Q: The target is a DUF892 family protein from an Armatimonadota bacterium.

Target sequence: MTTTVIDTPVNAAELPELIRERINRYLDDAIALEAAGVTGLKDMVGEATQPEDAALFQEHLAQTESQKRRLEVRLAELGGTSNKLKDVMNKIGMAATDLLHVGKDSEDKATRNLIQAYSIENAEIATYESLYAAASAVGDTKTALLAREIQAEEELAAKKIFARVSPNASIAIRVGVSEGRH

Starting minibinder: DLDPLDRAVDRARAALDALKDFARSNGGFFDDDDFDDFFDDDSDSLGFFLGIAFNFNDDMLEFLREYRELRQ

In silico complex, binder last:
Amino acid sequence: MTTTVIDTPVNAAELPELIRERINRYLDDAIALEAAGVTGLKDMVGEATQPEDAALFQEHLAQTESQKRRLEVRLAELGGTSNKLKDVMNKIGMAATDLLHVGKDSEDKATRNLIQAYSIENAEIATYESLYAAASAVGDTKTALLAREIQAEEELAAKKIFARVSPNASIAIRVGVSEGRH
Amino acid sequence: DLDPLDRAVDRARAALDALKDFARSNGGFFDDDDFDDFFDDDSDSLGFFLGIAFNFNDDMLEFLREYRELRQ
């Protein structure tokens, strides 16, 4: 083992083969995670009951598509190919169809979607902190910077999404009280 | 030079712990004892997504620990 992998900044082409294969696997996993997010956000745009929330989900959908593409570019720069994307997308699509569309009131679904989106963003924040730590440890400066950039985008999105939870819960309560008074 | 690597391990551990705490707040499907059973038929799409994220973060922590040992 040489010390050049840890102690110096390197570009993707200079990483030892074993380290590059490990980072490629993590990038592939991150790509699959963002692809699942794209699928979920598309559904949430269509299911939003408030125009502000549809716009927020559409804005974040565009961010998520950009994040996925930036990760794909980085994976390609390291000579990797995406191997998990189709499998994960199929599993996510099946689960989302079965669970999100069964018997839910539109107002309850809108609030649940905001909570789910917030949960997803927090999981992604943790994921990119870990990717930053791993890339930094092995001297993959480009992947580390990408992880930090995406993490900042997810942190802002999480704040915007969380701010919408309370208004939507209030709407759902008002509708429920109106319908259930008797 | 292990100081940057020690910080990387600490960051990865903190991220994994935060994900575990968040998953527990959302229904307990991701308790340490039952996490590998994420693909139970009762899982919803949020549970499935959080399981993917947990596996990713766990693999990362194990990688960093292995890498640190190789450097010692």

All structures and binding outcomes here are predictions, with no experiments behind them.

How is the binder variant F22->I/F49->Q predicted to rank against the starting design?

A: Far above it. On the binder's first helix, I22 keeps the phenylalanine's packing on target S119 and N122 and trades Y118 for A123. On the second helix, Q49 still packs on target L33, A36 and I120, leaves E124, and adds a hydrogen bond to the backbone of G37. Glutamine may suit a spot that offers both nonpolar surface and a polar partner, though neither swap is tested alone. This variant becomes the parent.

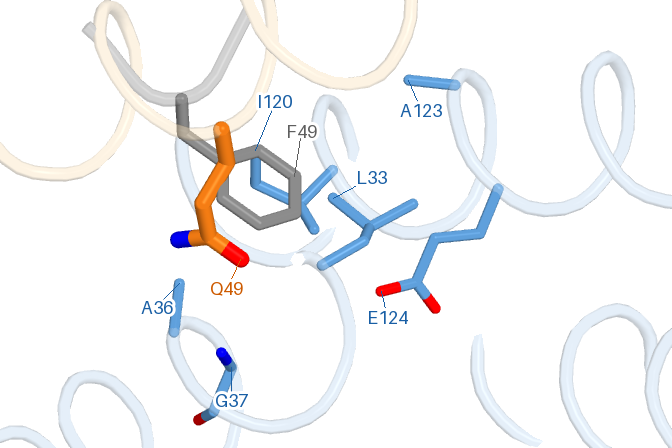
Binder swap F49->Q near target L33, A36, G37 and I120, with the old side chain gray, the new one orange and target residues blue. Here and below, any dashes link polar atoms that lie close in one sampled model; some don't hold up in repeat predictions, and the text doesn't count them.

Q: Is F48->L/F63->Y likely to strengthen binding?

A: No, it probably weakens it greatly. Both sit on the second helix. L48 keeps target A36, K91 and I92 but misses V88. Y63 keeps target I19 and R22 but loses L18, Y26 and V138, and the binder shifts position. A shorter side chain and an added hydroxyl could each disturb nonpolar packing, so the blame is unresolved.

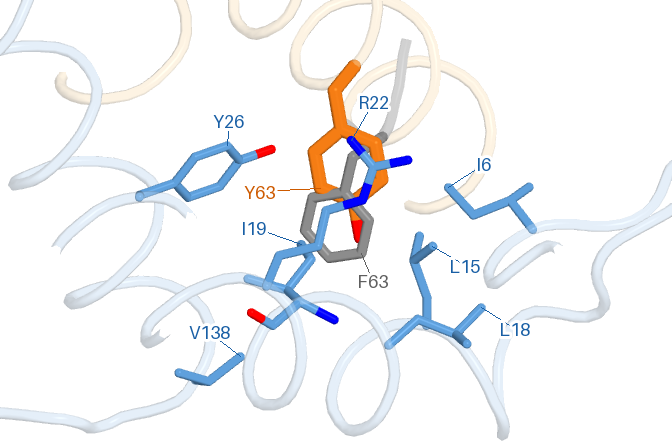
Binder swap F63->Y among target L18, I19, R22, Y26 and V138.

Q: Say D59->A goes into the parent. Predicted gain, loss, or no real change?

A: A large loss. D59, on the second helix, only grazes target R22, R25 and Y26, while A59 makes a backbone hydrogen bond to Y26. Packing elsewhere on target A36, E129 and A137 disappears. A negative charge near two arginines plausibly helps even without close contact.

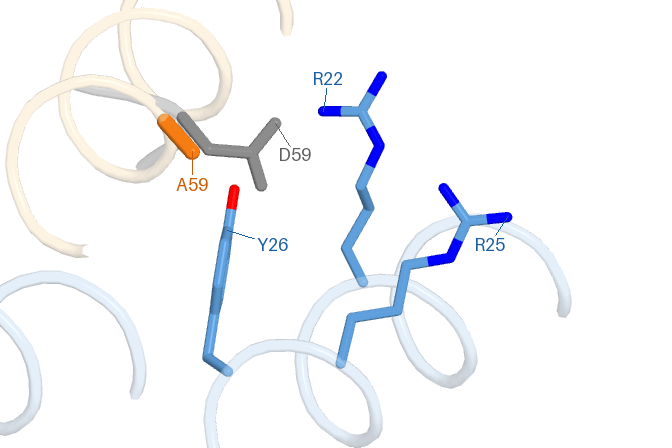
Binder swap D59->A beside target R22, R25 and Y26.

Q: What is the expected effect of L19->R on binding?

A: It is expected to diminish binding sharply. L19, on the first helix, rests on target A123. With arginine, the binder has no reliable modelled placement, so there are no new contacts to read. A long, charged side chain probably cannot fit against this small nonpolar patch.

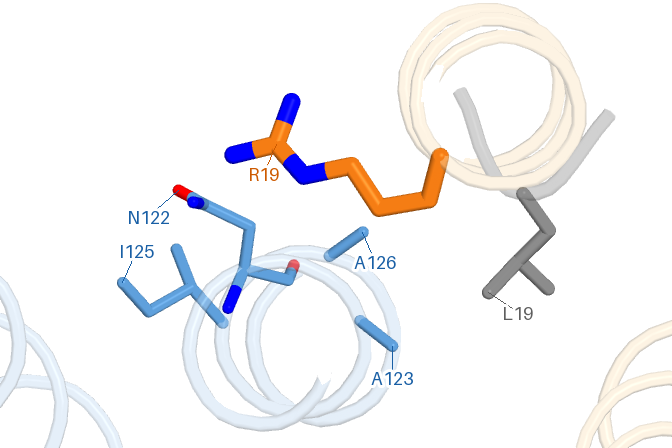
Binder swap L19->R near target N122, A123 and A126, with the variant overlaid on the parent's pose.

Q: Where does N26->H/E66->W rank against the parent in predicted binding?

A: Below it. H26, on the first helix, retains asparagine's hydrogen bond to target S119. On the second helix, W66 reaches target L15, whereas the glutamate just brushed R22. However, binder L5, I22 and Q49 lose their contacts with target A137, S119 and L33, respectively. Either larger side chain may unsettle the existing fit.

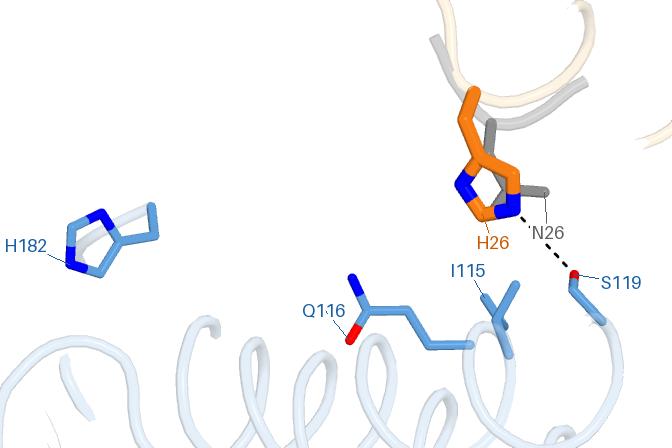
Binder swap N26->H near target I115, Q116 and S119.

Q: Is S45->L likely to strengthen binding?

A: Yes, likely. The serine, on the second helix, skims target G40 and Q116, while leucine lies lightly against A36, G40 and I92. Binder F48 loses its packing on I92. Such faint contacts explain little, but leucine suits nonpolar surroundings and favors a helix more than serine does. This variant is the new parent.

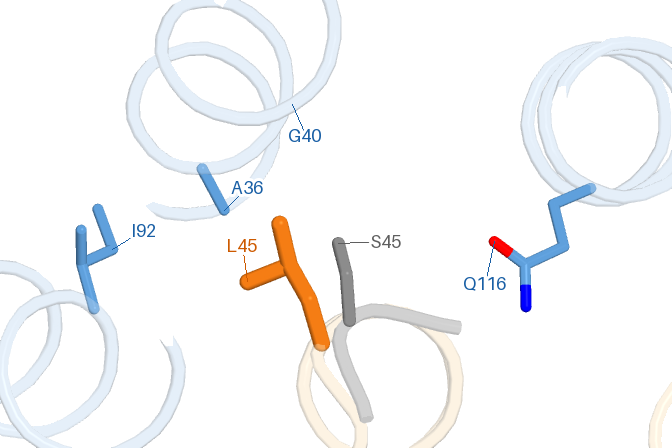
Binder swap S45->L near target A36, G40, I92 and Q116.

Q: With L64->I, does the prediction show a gain, a loss, or no real change?

A: A large loss. L64, on the second helix, packs on target A134. Isoleucine touches both A133 and A134, and binder F63 picks up target Y26, so the contacts do not account for the result. Branching close to the backbone may make isoleucine an awkward fit in this helix.

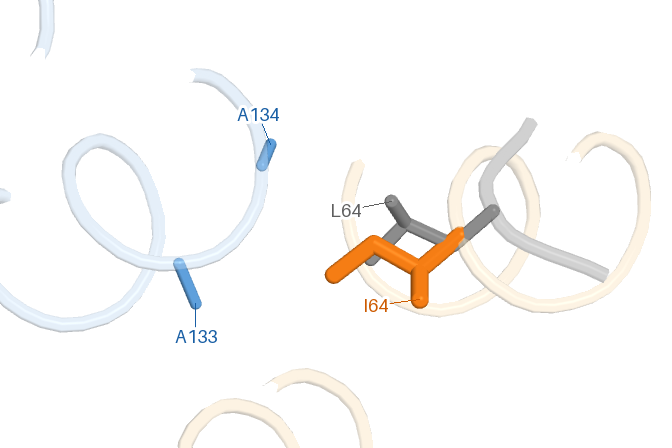
Binder swap L64->I against target A133 and A134.

Q: What should L5->F/F56->Y be expected to do to binding?

A: Diminish it considerably. F5, on the first helix, packs on target A137, which leucine hardly reached. Y56, on the second, keeps phenylalanine's contacts with target Y26, D29, T127 and L131, but neighboring binder N57 loses its hydrogen bond to T127. The added hydroxyl may disturb that area, although the swap at position 5 could also be responsible.

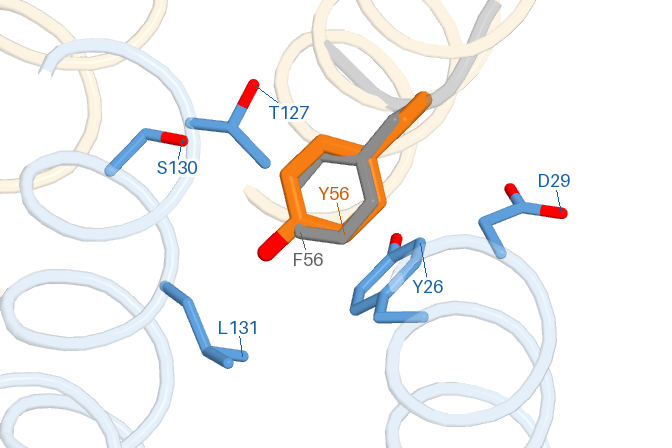
Binder swap F56->Y among target Y26, D29, T127 and L131.

Q: How does N26->E rank against the parent in modelled binding?

A: Far below it. Glutamate keeps the hydrogen bond to target S119 and also packs on it. Binder F48 regains target I92, while Q49 loses target L33. The histidine variant kept that hydrogen bond too, so the bond alone is evidently not enough. The site may prefer a short, neutral side chain.

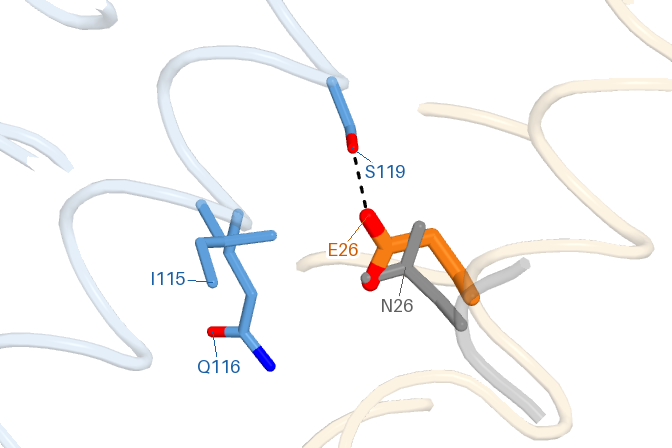
Binder swap N26->E near target I115, Q116 and S119.

Q: Is P4->A likely to improve binding?

A: No, it probably weakens it. P4, at the start of the first helix, packs on target A137, and alanine makes no lasting contact with the target. Proline may supply both a small packing surface and a rigid start to the helix.

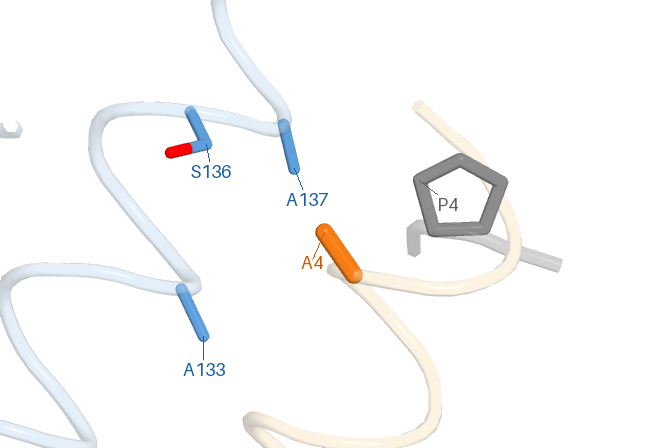
Binder swap P4->A near target A133, S136 and A137.

Q: Say it is P4->I instead. Predicted gain, loss, or no real change?

A: A loss. Isoleucine packs on target A137 just as proline does, so missing contact cannot explain both results. Proline's particular shape or its restraint on the backbone seems the more likely advantage.

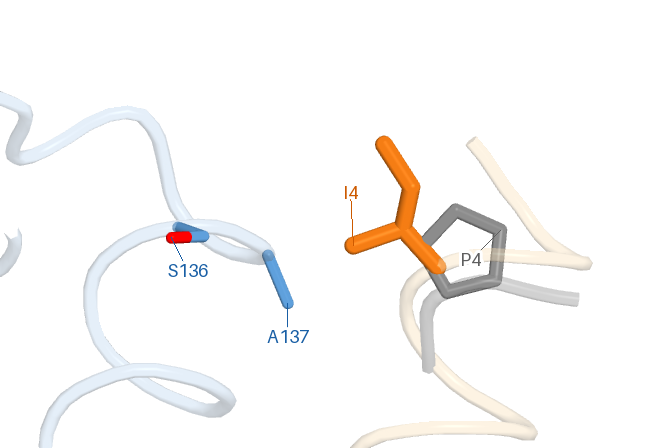
Binder swap P4->I beside target S136 and A137.

Q: What is the expected effect of R11->L/F56->V?

A: It is expected to have little effect on binding. On the first helix, L11 still packs on target E129 but gives up arginine's salt bridge to it and the contacts with S130 and A133. V56 keeps target Y26 and D29 and loses T127 and L131, while binder F48 regains target I92. The salt bridge and the ring may both be dispensable, or the swaps may offset each other. The parent stays.

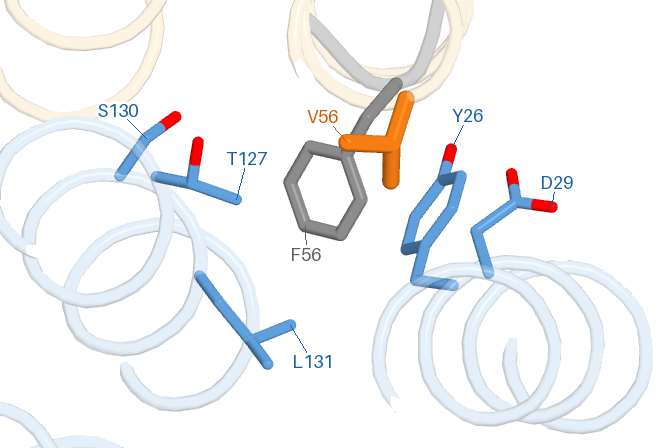
Binder swap F56->V among target Y26, D29, T127 and L131.

Q: Where do the predictions put A15->G/I52->F relative to the parent?

A: Far below it. A15, on the first helix, packs on target A126, which glycine scarcely meets. F52, on the second, adds target V88 to isoleucine's D29, A32 and L33. Elsewhere, binder F63 gains target Y26, but Q49, F56 and M60 lose target L33, L131 and A134, respectively. Glycine may loosen its helix, the ring may displace its neighbors, or both.

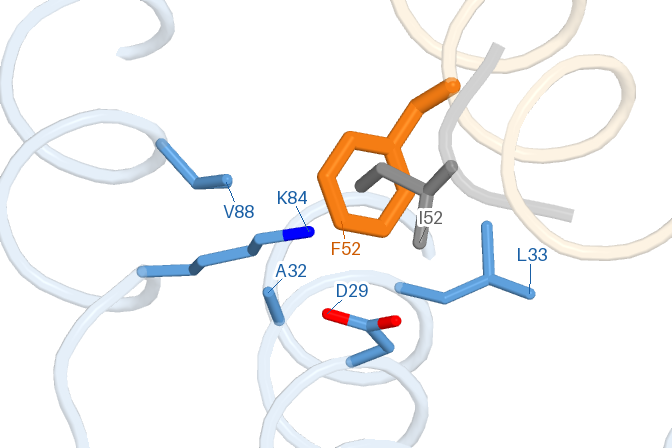
Binder swap I52->F near target D29, A32, L33 and V88.

Q: Is A12->Y likely to strengthen binding?

A: No, it probably weakens it severely. A12, on the first helix, makes only a glancing contact with target S130, and the tyrosine variant has no dependable modelled pose. Little contact need not mean spare room, and the helix probably passes too close to the target for a ring.

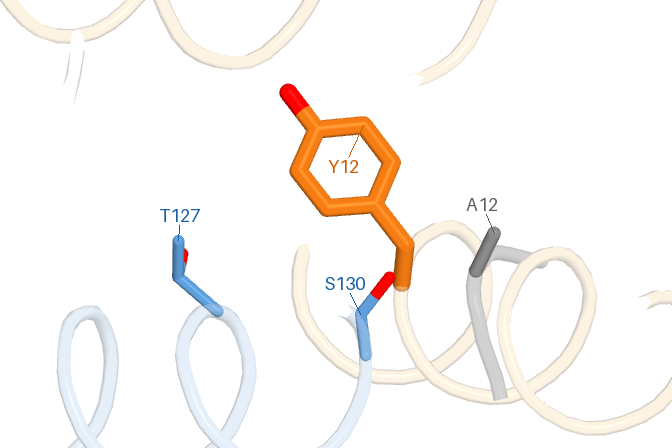
Binder swap A12->Y near target T127 and S130, with the variant overlaid on the parent's pose.

Q: Suppose Y67->L goes in. Predicted gain, loss, or no real change?

A: A gain. Near the end of the second helix, tyrosine packs on target I19 and V138, whereas leucine only brushes V138. Reduced contact does not explain the improvement, though a smaller, helix-friendly side chain might let the rest of the binder settle better. This variant becomes the parent.

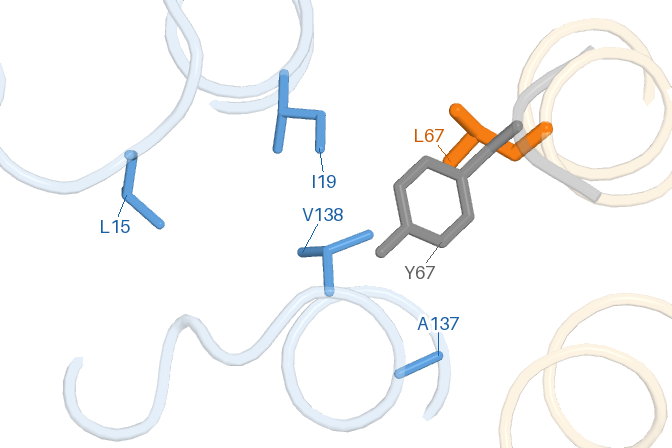
Binder swap Y67->L near target L15, I19, A137 and V138.

Q: What effect on binding is expected from L46->V/L70->A?

A: A steep decline. Both are on the second helix. V46 keeps target Q116 and trades S119 for I120, while position 70 has no persistent target contact either way. Binder P4, A8 and I52 lose target A137, A134 and D29, respectively. Binder L50 gains target I120, and R11 comes near the like-charged target R148. Shorter valine may reseat the helix, or losing L70 may affect the binder's own fold.

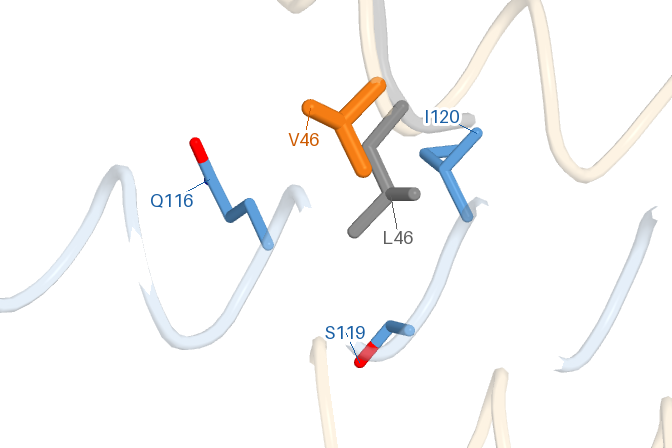
Binder swap L46->V near target Q116, S119 and I120.

Q: How should N26->E/L45->P rank against the parent in predicted binding?

A: Far below it. E26 again keeps the hydrogen bond to target S119. L45 packs on target I92 in this parent, whereas P45 touches L99 instead, and binder Q49 and I52 lose target L33 and D29, respectively. Proline could distort the helix, but N26->E alone already does badly, so proline's share is unknown.

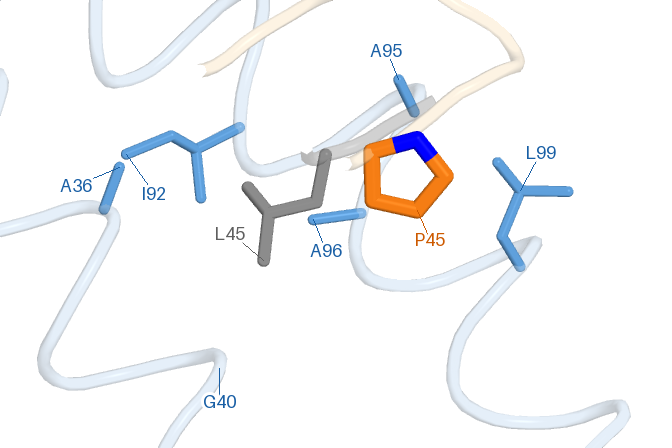
Binder swap L45->P near target A36, I92, A95 and L99.

Q: Which design is best overall?

A: The one carrying F22->I/S45->L/F49->Q/Y67->L. It is predicted to bind far better than the starting design, and its interface is modelled with confidence.

Final sequence: DLDPLDRAVDRARAALDALKDIARSNGGFFDDDDFDDFFDDDSDLLGFQLGIAFNFNDDMLEFLRELRELRQ

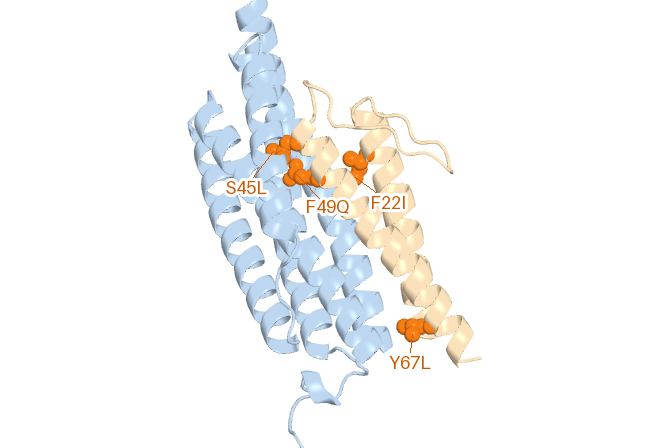
The final complex, with the target pale blue, the binder pale orange and the side chains that differ from the start as orange spheres.

Q: What does this target want from a binder?

A: The predictions favor two helices making mostly nonpolar contacts with the target's helices. On the first, they favor proline at 4 against target A137, alanines at 8, 12 and 15, and aliphatic L19 and I22 around target A123. A short, neutral N26 bonds to target S119.

On the second, L45, F48, Q49 and I52 cover the patch around target L33, A36 and I92, with L46 on target Q116 and S119. F56, M60, F63 and L64 pack along the surface running from target I19 and Y26 to L131 and A134, and leucine is preferred to tyrosine at 67. Polar residues have specific partners: in the final model, binder N57 bonds to target T127 and S130, and D59 forms salt bridges with target R22 and R25. Binder R11 pairs with target E129, though R11 and F56 can be replaced together at little predicted cost.

The predictions argue against a large ring at 12, arginine at 19, glutamate at 26, isoleucine at 64, and losing either P4 or the charge at 59. Extra aromatic bulk appears only in variants that fare worse, though mostly alongside another swap. Added contact alone is a poor guide, so each swap is best judged by how the whole interface responds.